# Editing a minibinder against a Thorsellia minor capsid protein

The target was a minor capsid protein from Thorsellia, or possibly one domain of it. The site lay mostly on strands, with adjoining loops and a little helix. Every structure and binding outcome here was computed, with designs judged on their predicted interfaces rather than by measurement.

Target sequence: MQKEINNLIRSKLAHYADTKGLQIAYPNLSFDSKSETHLELHIMPATTTSIDVAGGMRTYKGVCQININTQAGTGESKVLEIANELIQLFDFNSTLEKNGTKVHVISVPYTLPPITQNFIFTQSISFNYRADT

Starting binder, 87 residues: HDEDEEEDKEFLSFMANQLKFLIQVAKGGDKEDLKIFLRALKNQFKDDPENFEIFLEMLEKKSPDIKLYAKDGVYYFSSSKISVEVN

Here is the predicted structure of the unmutated complex.
């Protein structure tokens, strides 16, 4: 259920990251690369369990946020280019599917104001998703 | 169970990340950036008022000098340096 949804999103991001030579830090795993440009994936499931107007289906909604981190002062334009590519990768109405699980991107992906903390510049994009069982 | 523990870690990680962003954007002092982030936050929690309340509780514990609340579809944010309202 939610695990399959998360794995679908993770797999799509991982494929992109591999083509760009980027590493991904995951919340429940340690990550040692500090100065290299890298991605973070954050997924927040919303309160789940609804019946659509047709009845009998469960809808899983949530938010995905992808952080693009780099050493401050070294590559902010490259980070913005990655953000634009991720917005296209998860374009509105995009569908992710594997093994009978479908995840739909239901919002136009958008950027957040960048932040700098501990010498790391972070640009983020976010989108909402939906999966129906 | 392991699956429930993994979901809790994902949830807490997202919340900590959003707290970090809110605090850092507010620290930056740019009202327009803060309004942009607050609109994004509102959109992220639009289907999830229970988790928004948890986020507010976590914010209160981490940065008690920041006040954020929602009333009639409007977010009200204030700190010692900056105050904004977002529809």
């Amino acid at each position: 259920m939610q695990k399959e949804i998360n794995n679908l999103i993770r797999s799509k991001l991982a494929h992109y990251a591999d083509t760009k030579g980027l590493q991904i830090a995951y919340p429940n795993l340690s990550f040692d690369s500090k100065s290299e440009t890298h991605l973070e994936l954050h997924i927040m499931p919303a309160t789940t369990t609804s019946i659509d107007v047709a009845g009998g289906m469960r809808t899983y909604k949530g938010v995905c946020q992808i952080n693009i981190n780099t050493q401050a002062g070294t590559g902010e334009s490259k980070v913005l280019e990655i953000a634009n590519e991720l917005i296209q990768l998860f374009d509105f109405n995009s569908t992710l599917e594997k093994n009978g699980t479908k995840v739909h991107v239901i919002s136009v992906p958008y950027t957040l104001p960048p932040i700098t903390q501990n010498f790391i510049f972070t640009q983020s994009i976010s989108f909402n998703y939906r999966a129906d069982t | 169970h392991d699956e429930d523990e993994e979901e809790d870690k994902e949830f807490l990680s997202f919340m900590a990340n959003q707290l970090k962003f809110l605090i850092q954007v507010a620290k930056g002092g740019d009202k327009e950036d803060l309004k942009i982030f607050l609109r994004a936050l509102k959109n992220q929690f639009k289907d999830d008022p229970e988790n928004f309340e948890i986020f507010l509780e976590m914010l209160e514990k981490k940065s008690p000098d920041i006040k954020l609340y929602a009333k009639d579809g409007v977010y009200y944010f204030s700190s010692s340096k900056i105050s904004v309202e977002v529809n």

The starting binder, which served as the first lead, met the target mainly through helices 1 and 2.

## Q24R and F37Y

With Q24R and F37Y in place, predicted binding fell. Arg24 traded packing on target Gln117 for a hydrogen bond to the Thr116 backbone, while Tyr37 moved from target Pro113 to Leu112. Binder Asn43 also lost its bond to target Tyr110.

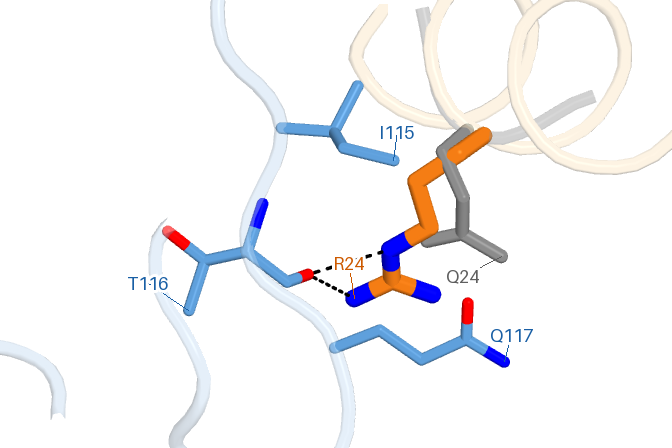
Q24R (old side chain gray, new orange) beside target Ile115, Thr116 and Gln117 (blue). In every panel, a dashed line is a polar contact in that particular model; the text counts only contacts that most of the models share.

## S13R, Q18L, F21Q and N43R

With S13R, Q18L, F21Q and N43R, the binder likely ranked far below the current lead. The old side chains had touched target His42, Gln65, Ile115 and Tyr110, among others. The candidate could not be placed reliably, leaving the cause unclear.

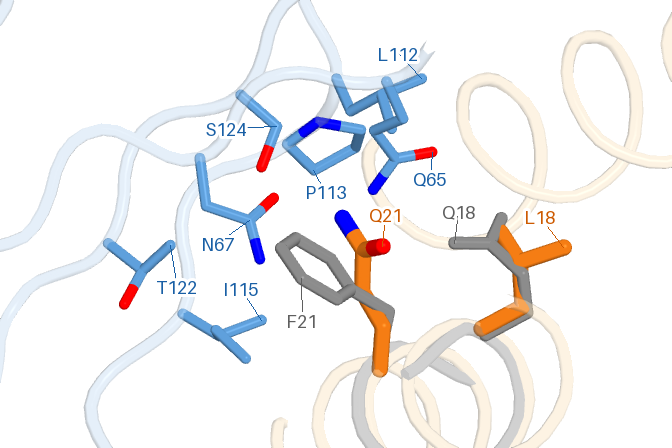
F21Q and Q18L overlaid on the earlier pose, near target Gln65, Asn67 and Ile115.

## K20Y and Q24E

K20Y and Q24E were predicted to bind more weakly than the current lead. Both helix 1 positions had packed against target Ile115 and Gln117. Neither replacement kept a steady contact, and the binder docked differently.

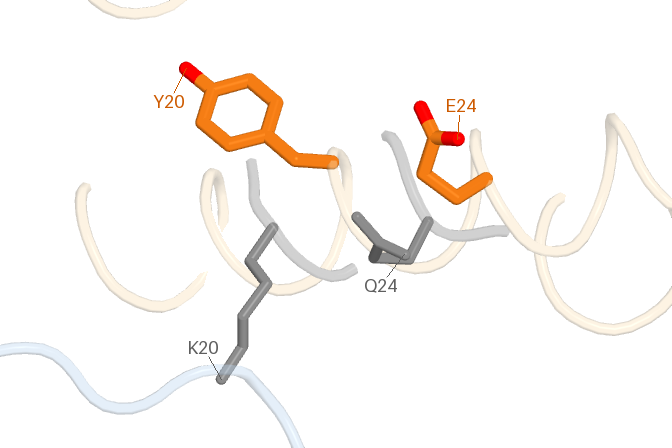
Q24E and K20Y, with the old binder overlaid on the new pose and no target residue close enough to draw.

## E7D, E10Q, F21Q and Q44M

Once E7D, E10Q, F21Q and Q44M were in the sequence, predicted affinity was higher, and this candidate became the current lead. Gln10 exchanged a salt bridge to target Arg10 for hydrogen bonds to Asn6 and the Ile43 backbone. Gln21 bonded to target Gln65 and Ser124, polar groups a phenyl ring cannot pair with in that way.

Binder Met44 gave up bonds to target Gln65 and Ser126 and packed against Val63 and Leu112, plausibly a good match for a flexible nonpolar chain. Asp7 made no steady contact. No single edit could be credited.

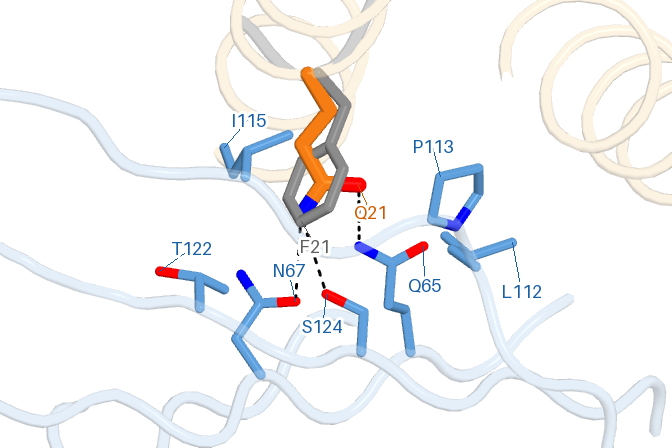
F21Q among target Gln65, Asn67, Ile115 and Ser124.

## Q10W, S13Y, F14Q and N51L

The modeled complex suggested that Q10W, S13Y, F14Q and N51L greatly loosened binding. Binder Phe14 had covered target His42, Ile43, Met44 and Val63. In a different pose, binder residues 10, 13 and 14 moved across to the region around target Ile115 and Thr122, and Leu51 lost touch with target Met44.

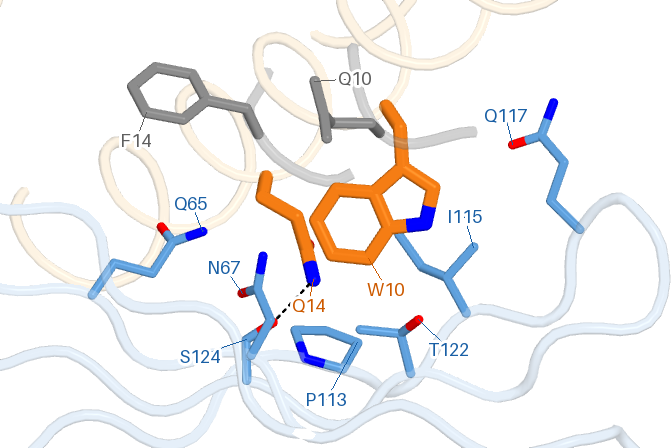
F14Q and Q10W near target Asn67, Ile115 and Ser124, with the old binder overlaid on the new pose.

## E6D, F14L, D33E and F45L

With E6D, F14L, D33E and F45L in place, predicted binding fell sharply, and no reliable pose emerged. Both phenylalanines had rested on target Met44, so the smaller leucines may have left that patch underfilled.

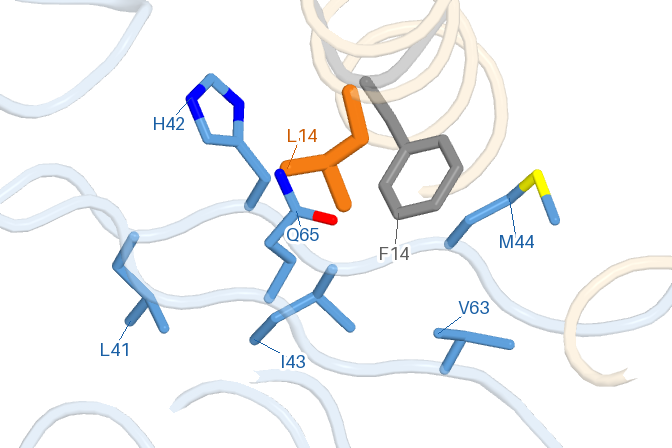
F14L overlaid on the earlier pose, near target His42, Met44 and Val63.

## S13R and I36Q

With S13R and I36Q, the binder likely ranked above the current lead, which it replaced. Arg13 stayed against target Pro27 but lost serine's bond to His42. On helix 2, Gln36 kept isoleucine's contact with target Pro113 and added hydrogen bonds to the side chain and backbone of Thr111. Those bonds could explain the gain, though the edits were not separated.

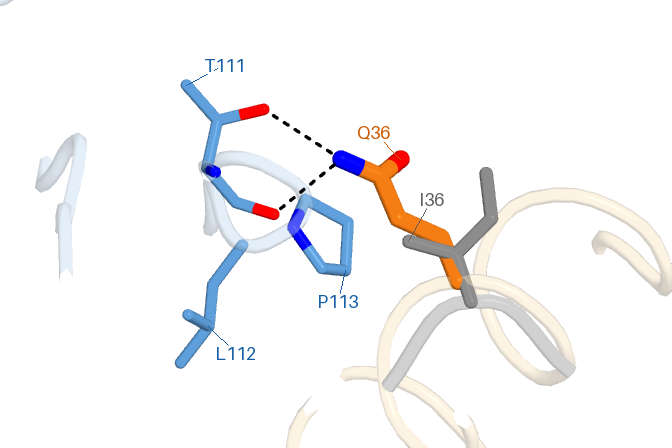
I36Q beside target Thr111, Leu112 and Pro113.

## E6V, Q10K, F37L and E50Y

E6V, Q10K, F37L and E50Y were predicted to bind far more weakly than the current lead. Lys10 lost its hold on target Ile43 and brought a positive charge near target Arg10, a probable repulsion. Tyr50 dropped the glutamate's bond to target Thr47, whereas Leu37 still touched Leu112 and Pro113.

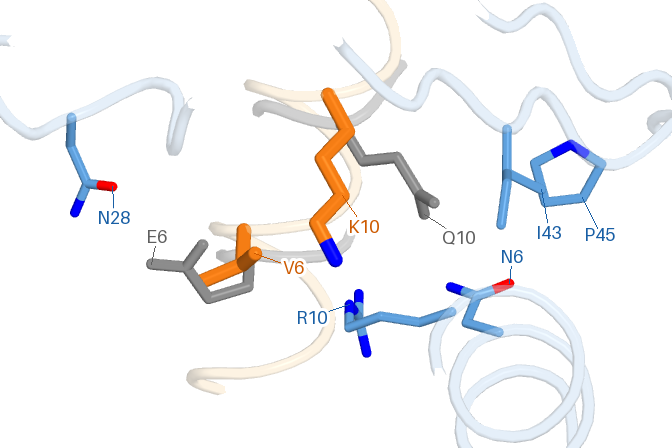
Q10K and E6V near target Asn6, Arg10 and Ile43.

## H1N, K20R, Q24V and N43K

Once H1N, K20R, Q24V and N43K were in the sequence, predicted affinity rose, giving a new lead. Arg20 added a hydrogen bond to target Gln117, and Val24 offered Ile115 and Gln117 a compact nonpolar surface in place of glutamine. Either may have helped. Lys43 kept the existing contacts with target Tyr110 and Asn128, and Asn1 had no steady partner.

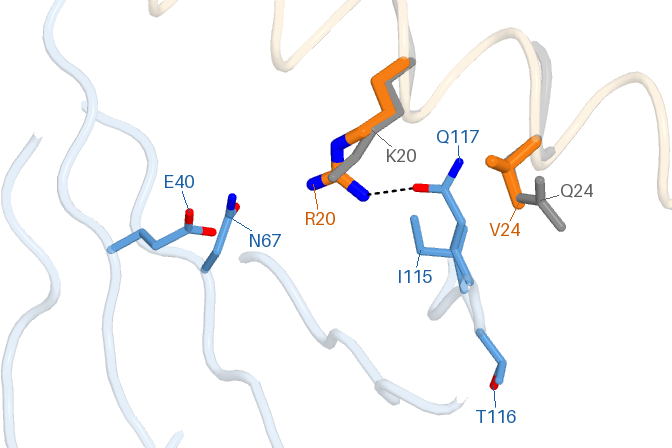
Q24V and K20R beside target Ile115, Thr116 and Gln117.

## R20Q, Q36N, F37L and D48E

The modeled complex suggested that R20Q, Q36N, F37L and D48E loosened binding. Gln20, Leu37 and Glu48 preserved their predecessors' contacts. Asn36, a methylene shorter than glutamine, lost the bonds to target Thr111 and only grazed Pro113, making it the likeliest cause. Binder Val25 and Asn51 also lost contacts.

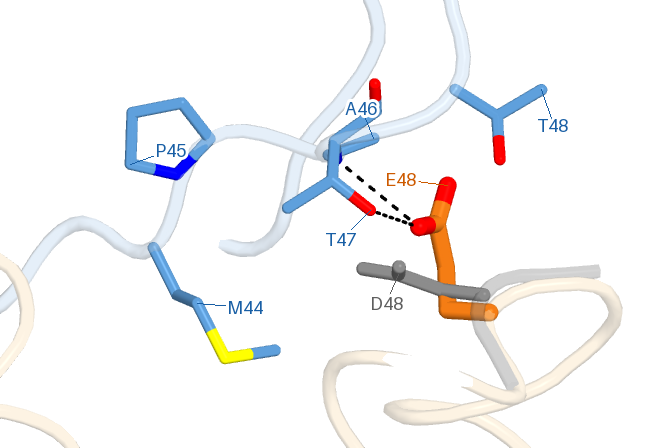
D48E beside target Ala46 and Thr47.

## Q21L and F37W

With Q21L and F37W in place, predicted binding fell. Leu21 still touched target Ile115 but could not reproduce glutamine's hydrogen bonds to Asn67 and Ser124. Trp37 kept the same partners, target Leu112 and Pro113, so the lost bonds seemed the more likely explanation.

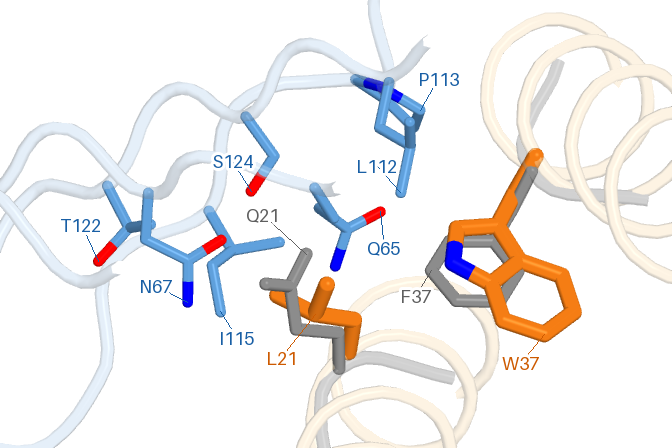
Q21L and F37W near target Asn67, Leu112, Pro113 and Ser124.

## E3M and E32A

With E3M and E32A, the binder likely ranked far below the current lead. Neither glutamate had held the target steadily, yet the pose shifted, pulling binder Gln10 off target Asn6 and Ile43. Contacts at the edited positions did not explain this.

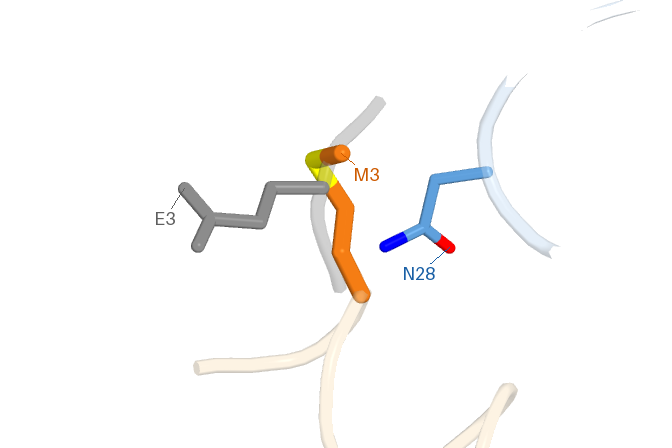
E3M near target Asn28, with the old binder overlaid on the new pose.

## Q10N, F14L, A40M and K43E

Q10N, F14L, A40M and K43E were predicted to bind far more weakly, with no dependable pose. Binder Phe14 was again removed, and methionine may have crowded the spot where Ala40 had met target Tyr110 and Leu112.

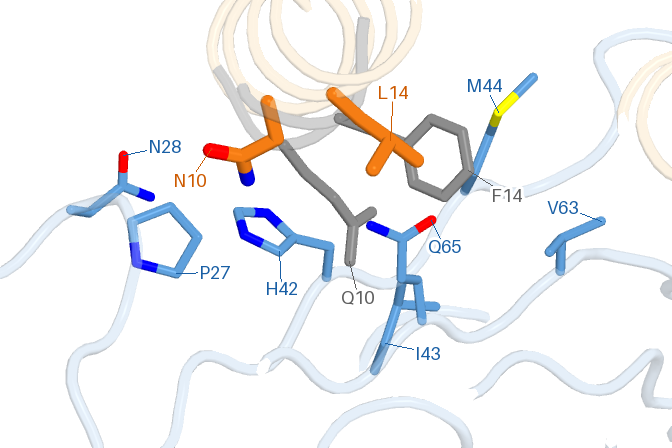
F14L and Q10N near target His42, Ile43, Met44 and Val63.

## Q10M, L12M, L59V and S63A

Once Q10M, L12M, L59V and S63A were in the sequence, predicted affinity was essentially unchanged, and the current lead was kept. Met10 packed against target Asn6, Ile43 and Pro45, perhaps offsetting the lost bond to Asn6. The other positions had no steady target contact before or after.

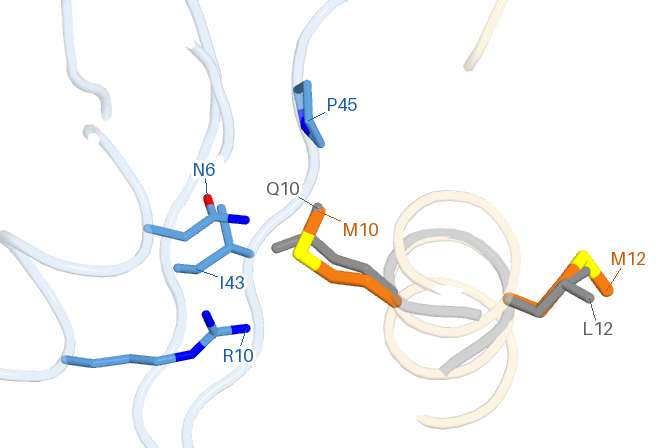
Q10M and L12M, with target Asn6, Ile43 and Pro45.

## F14W, Q18H, Q36L and F45V

The modeled complex suggested that F14W, Q18H, Q36L and F45V greatly loosened binding, although its pose was unreliable. The edits resized both rings over target Met44 and removed the glutamines bonded to target Gln65 and Thr111. Any of these could have mattered.

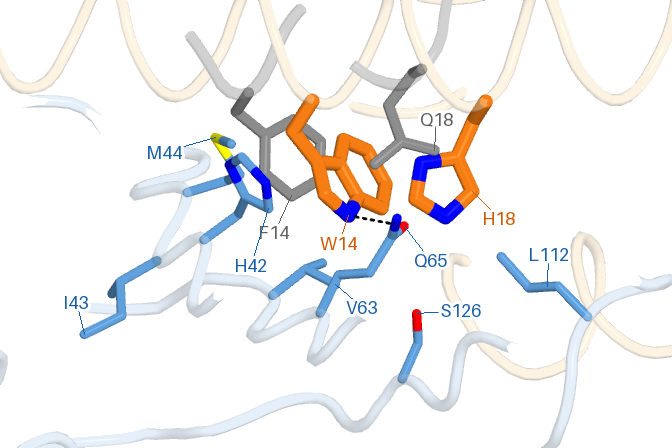
F14W and Q18H near target His42, Met44 and Gln65.

## M15L and D33A

With M15L and D33A in place, predicted binding dropped steeply. Ala33 still touched target Pro113, and binder residue 15 remained peripheral. The pose nevertheless shifted, taking binder Gln10 and Arg13 from their partners, for reasons the local contacts did not reveal.

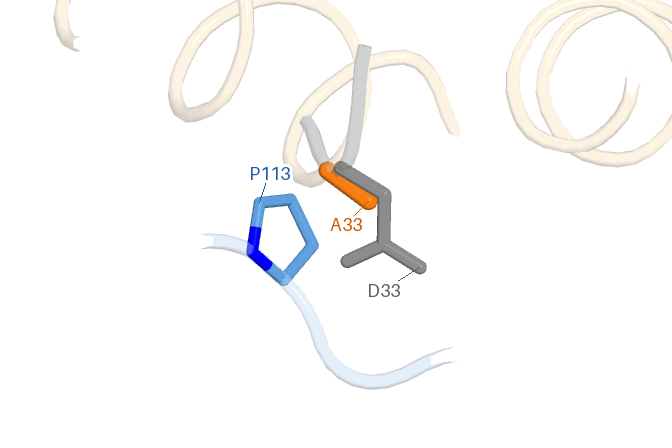
D33A beside target Pro113.

## F11V and Q18L

With F11V and Q18L, the binder likely ranked alongside the current lead, which stayed. Val11 still reached target Met44, while Leu18 gave up the bond to target Gln65. Neither the ring nor that bond appeared essential.

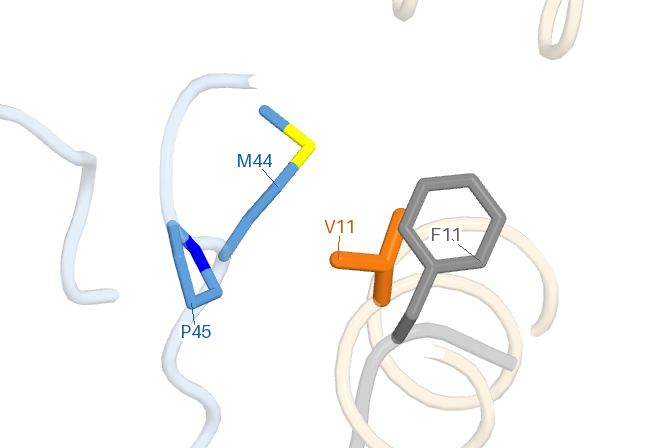
F11V beside target Met44 and Pro45.

## N17D, R20Q, V24M and M44I

N17D, R20Q, V24M and M44I were predicted to bind far more weakly than the current lead. In a shifted pose, the helix 1 replacements lost their hold on target His42, Asn67, Ile115 and Gln117. Binder Ile44 kept target Val63 but missed Tyr110 and Leu112, perhaps lacking methionine's reach.

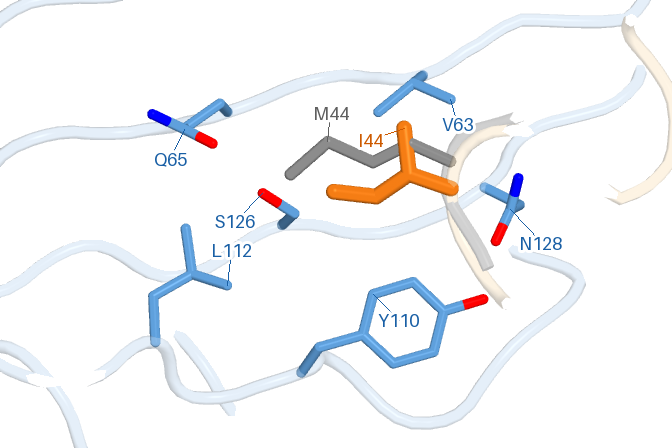
M44I among target Val63, Tyr110 and Leu112.

## E3M, Q10M, Q18L and G28S

Once E3M, Q10M, Q18L and G28S were in the sequence, predicted affinity stayed about level, and the current lead was retained. Met10 again lay against target Asn6, Ile43 and Pro45, and Leu18 only brushed Gln65 and Leu112. Met3 and Ser28 made no steady contact. That E3M was tolerated here hinted at E32A, or the pairing, as the source of the earlier loss.

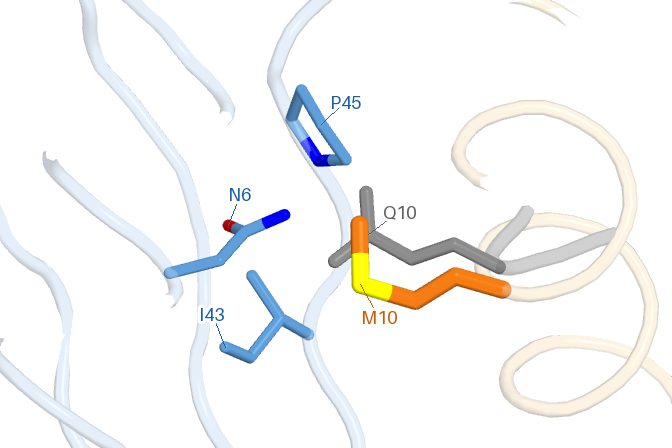
Q10M beside target Asn6, Ile43 and Pro45.

## What this target wants from a binder

The best design carried E7D, E10Q, F21Q, Q44M, S13R, I36Q, H1N, K20R, Q24V and N43K. It had a confidently modeled interface and was predicted to bind far better than the start.

Final sequence: NDEDEEDDKQFLRFMANQLRQLIVVAKGGDKEDLKQFLRALKKMFKDDPENFEIFLEMLEKKSPDIKLYAKDGVYYFSSSKISVEVN

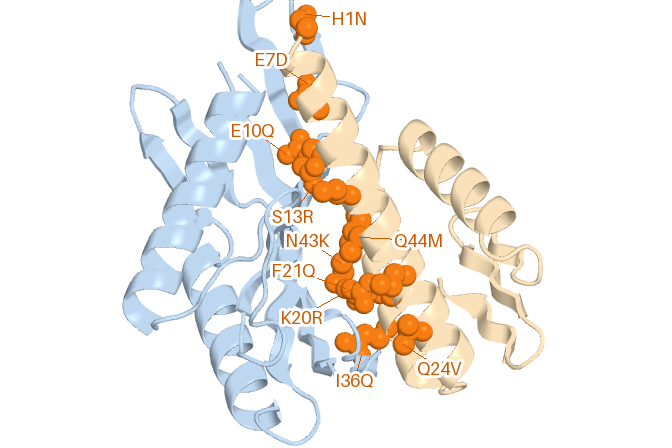
The final complex, with the target pale blue, the binder pale orange and side chains that differ from the start as orange spheres.

The predictions favored nonpolar packing bordered by hydrogen bonds. Binder Phe14 and Phe45 covered the patch around target Met44, while binder Phe37, Ala40 and Met44 gathered around target Leu112. Every candidate that replaced Phe14, Phe37 or Phe45 fared worse, though always with other edits present.

At polar spots, the predictions favored binder Gln21 for target Asn67 and Ser124, Asn17 for Asn67, and Gln36 for its reach to Thr111. Binder Arg20 and Val24 suited the edge at target Ile115 and Gln117, and Asp48, Glu50 and Asn51 held the loop around target Thr47. Binder position 10 accepted glutamine or methionine, position 11 valine, and position 18 leucine.

The models argued against a positive charge near target Arg10, a shorter side chain at binder position 36, and leucine at 21. They also counseled care with binder Met15, Glu32 and Asp33, since candidates altering them were predicted to bind far more weakly despite little change in local contacts.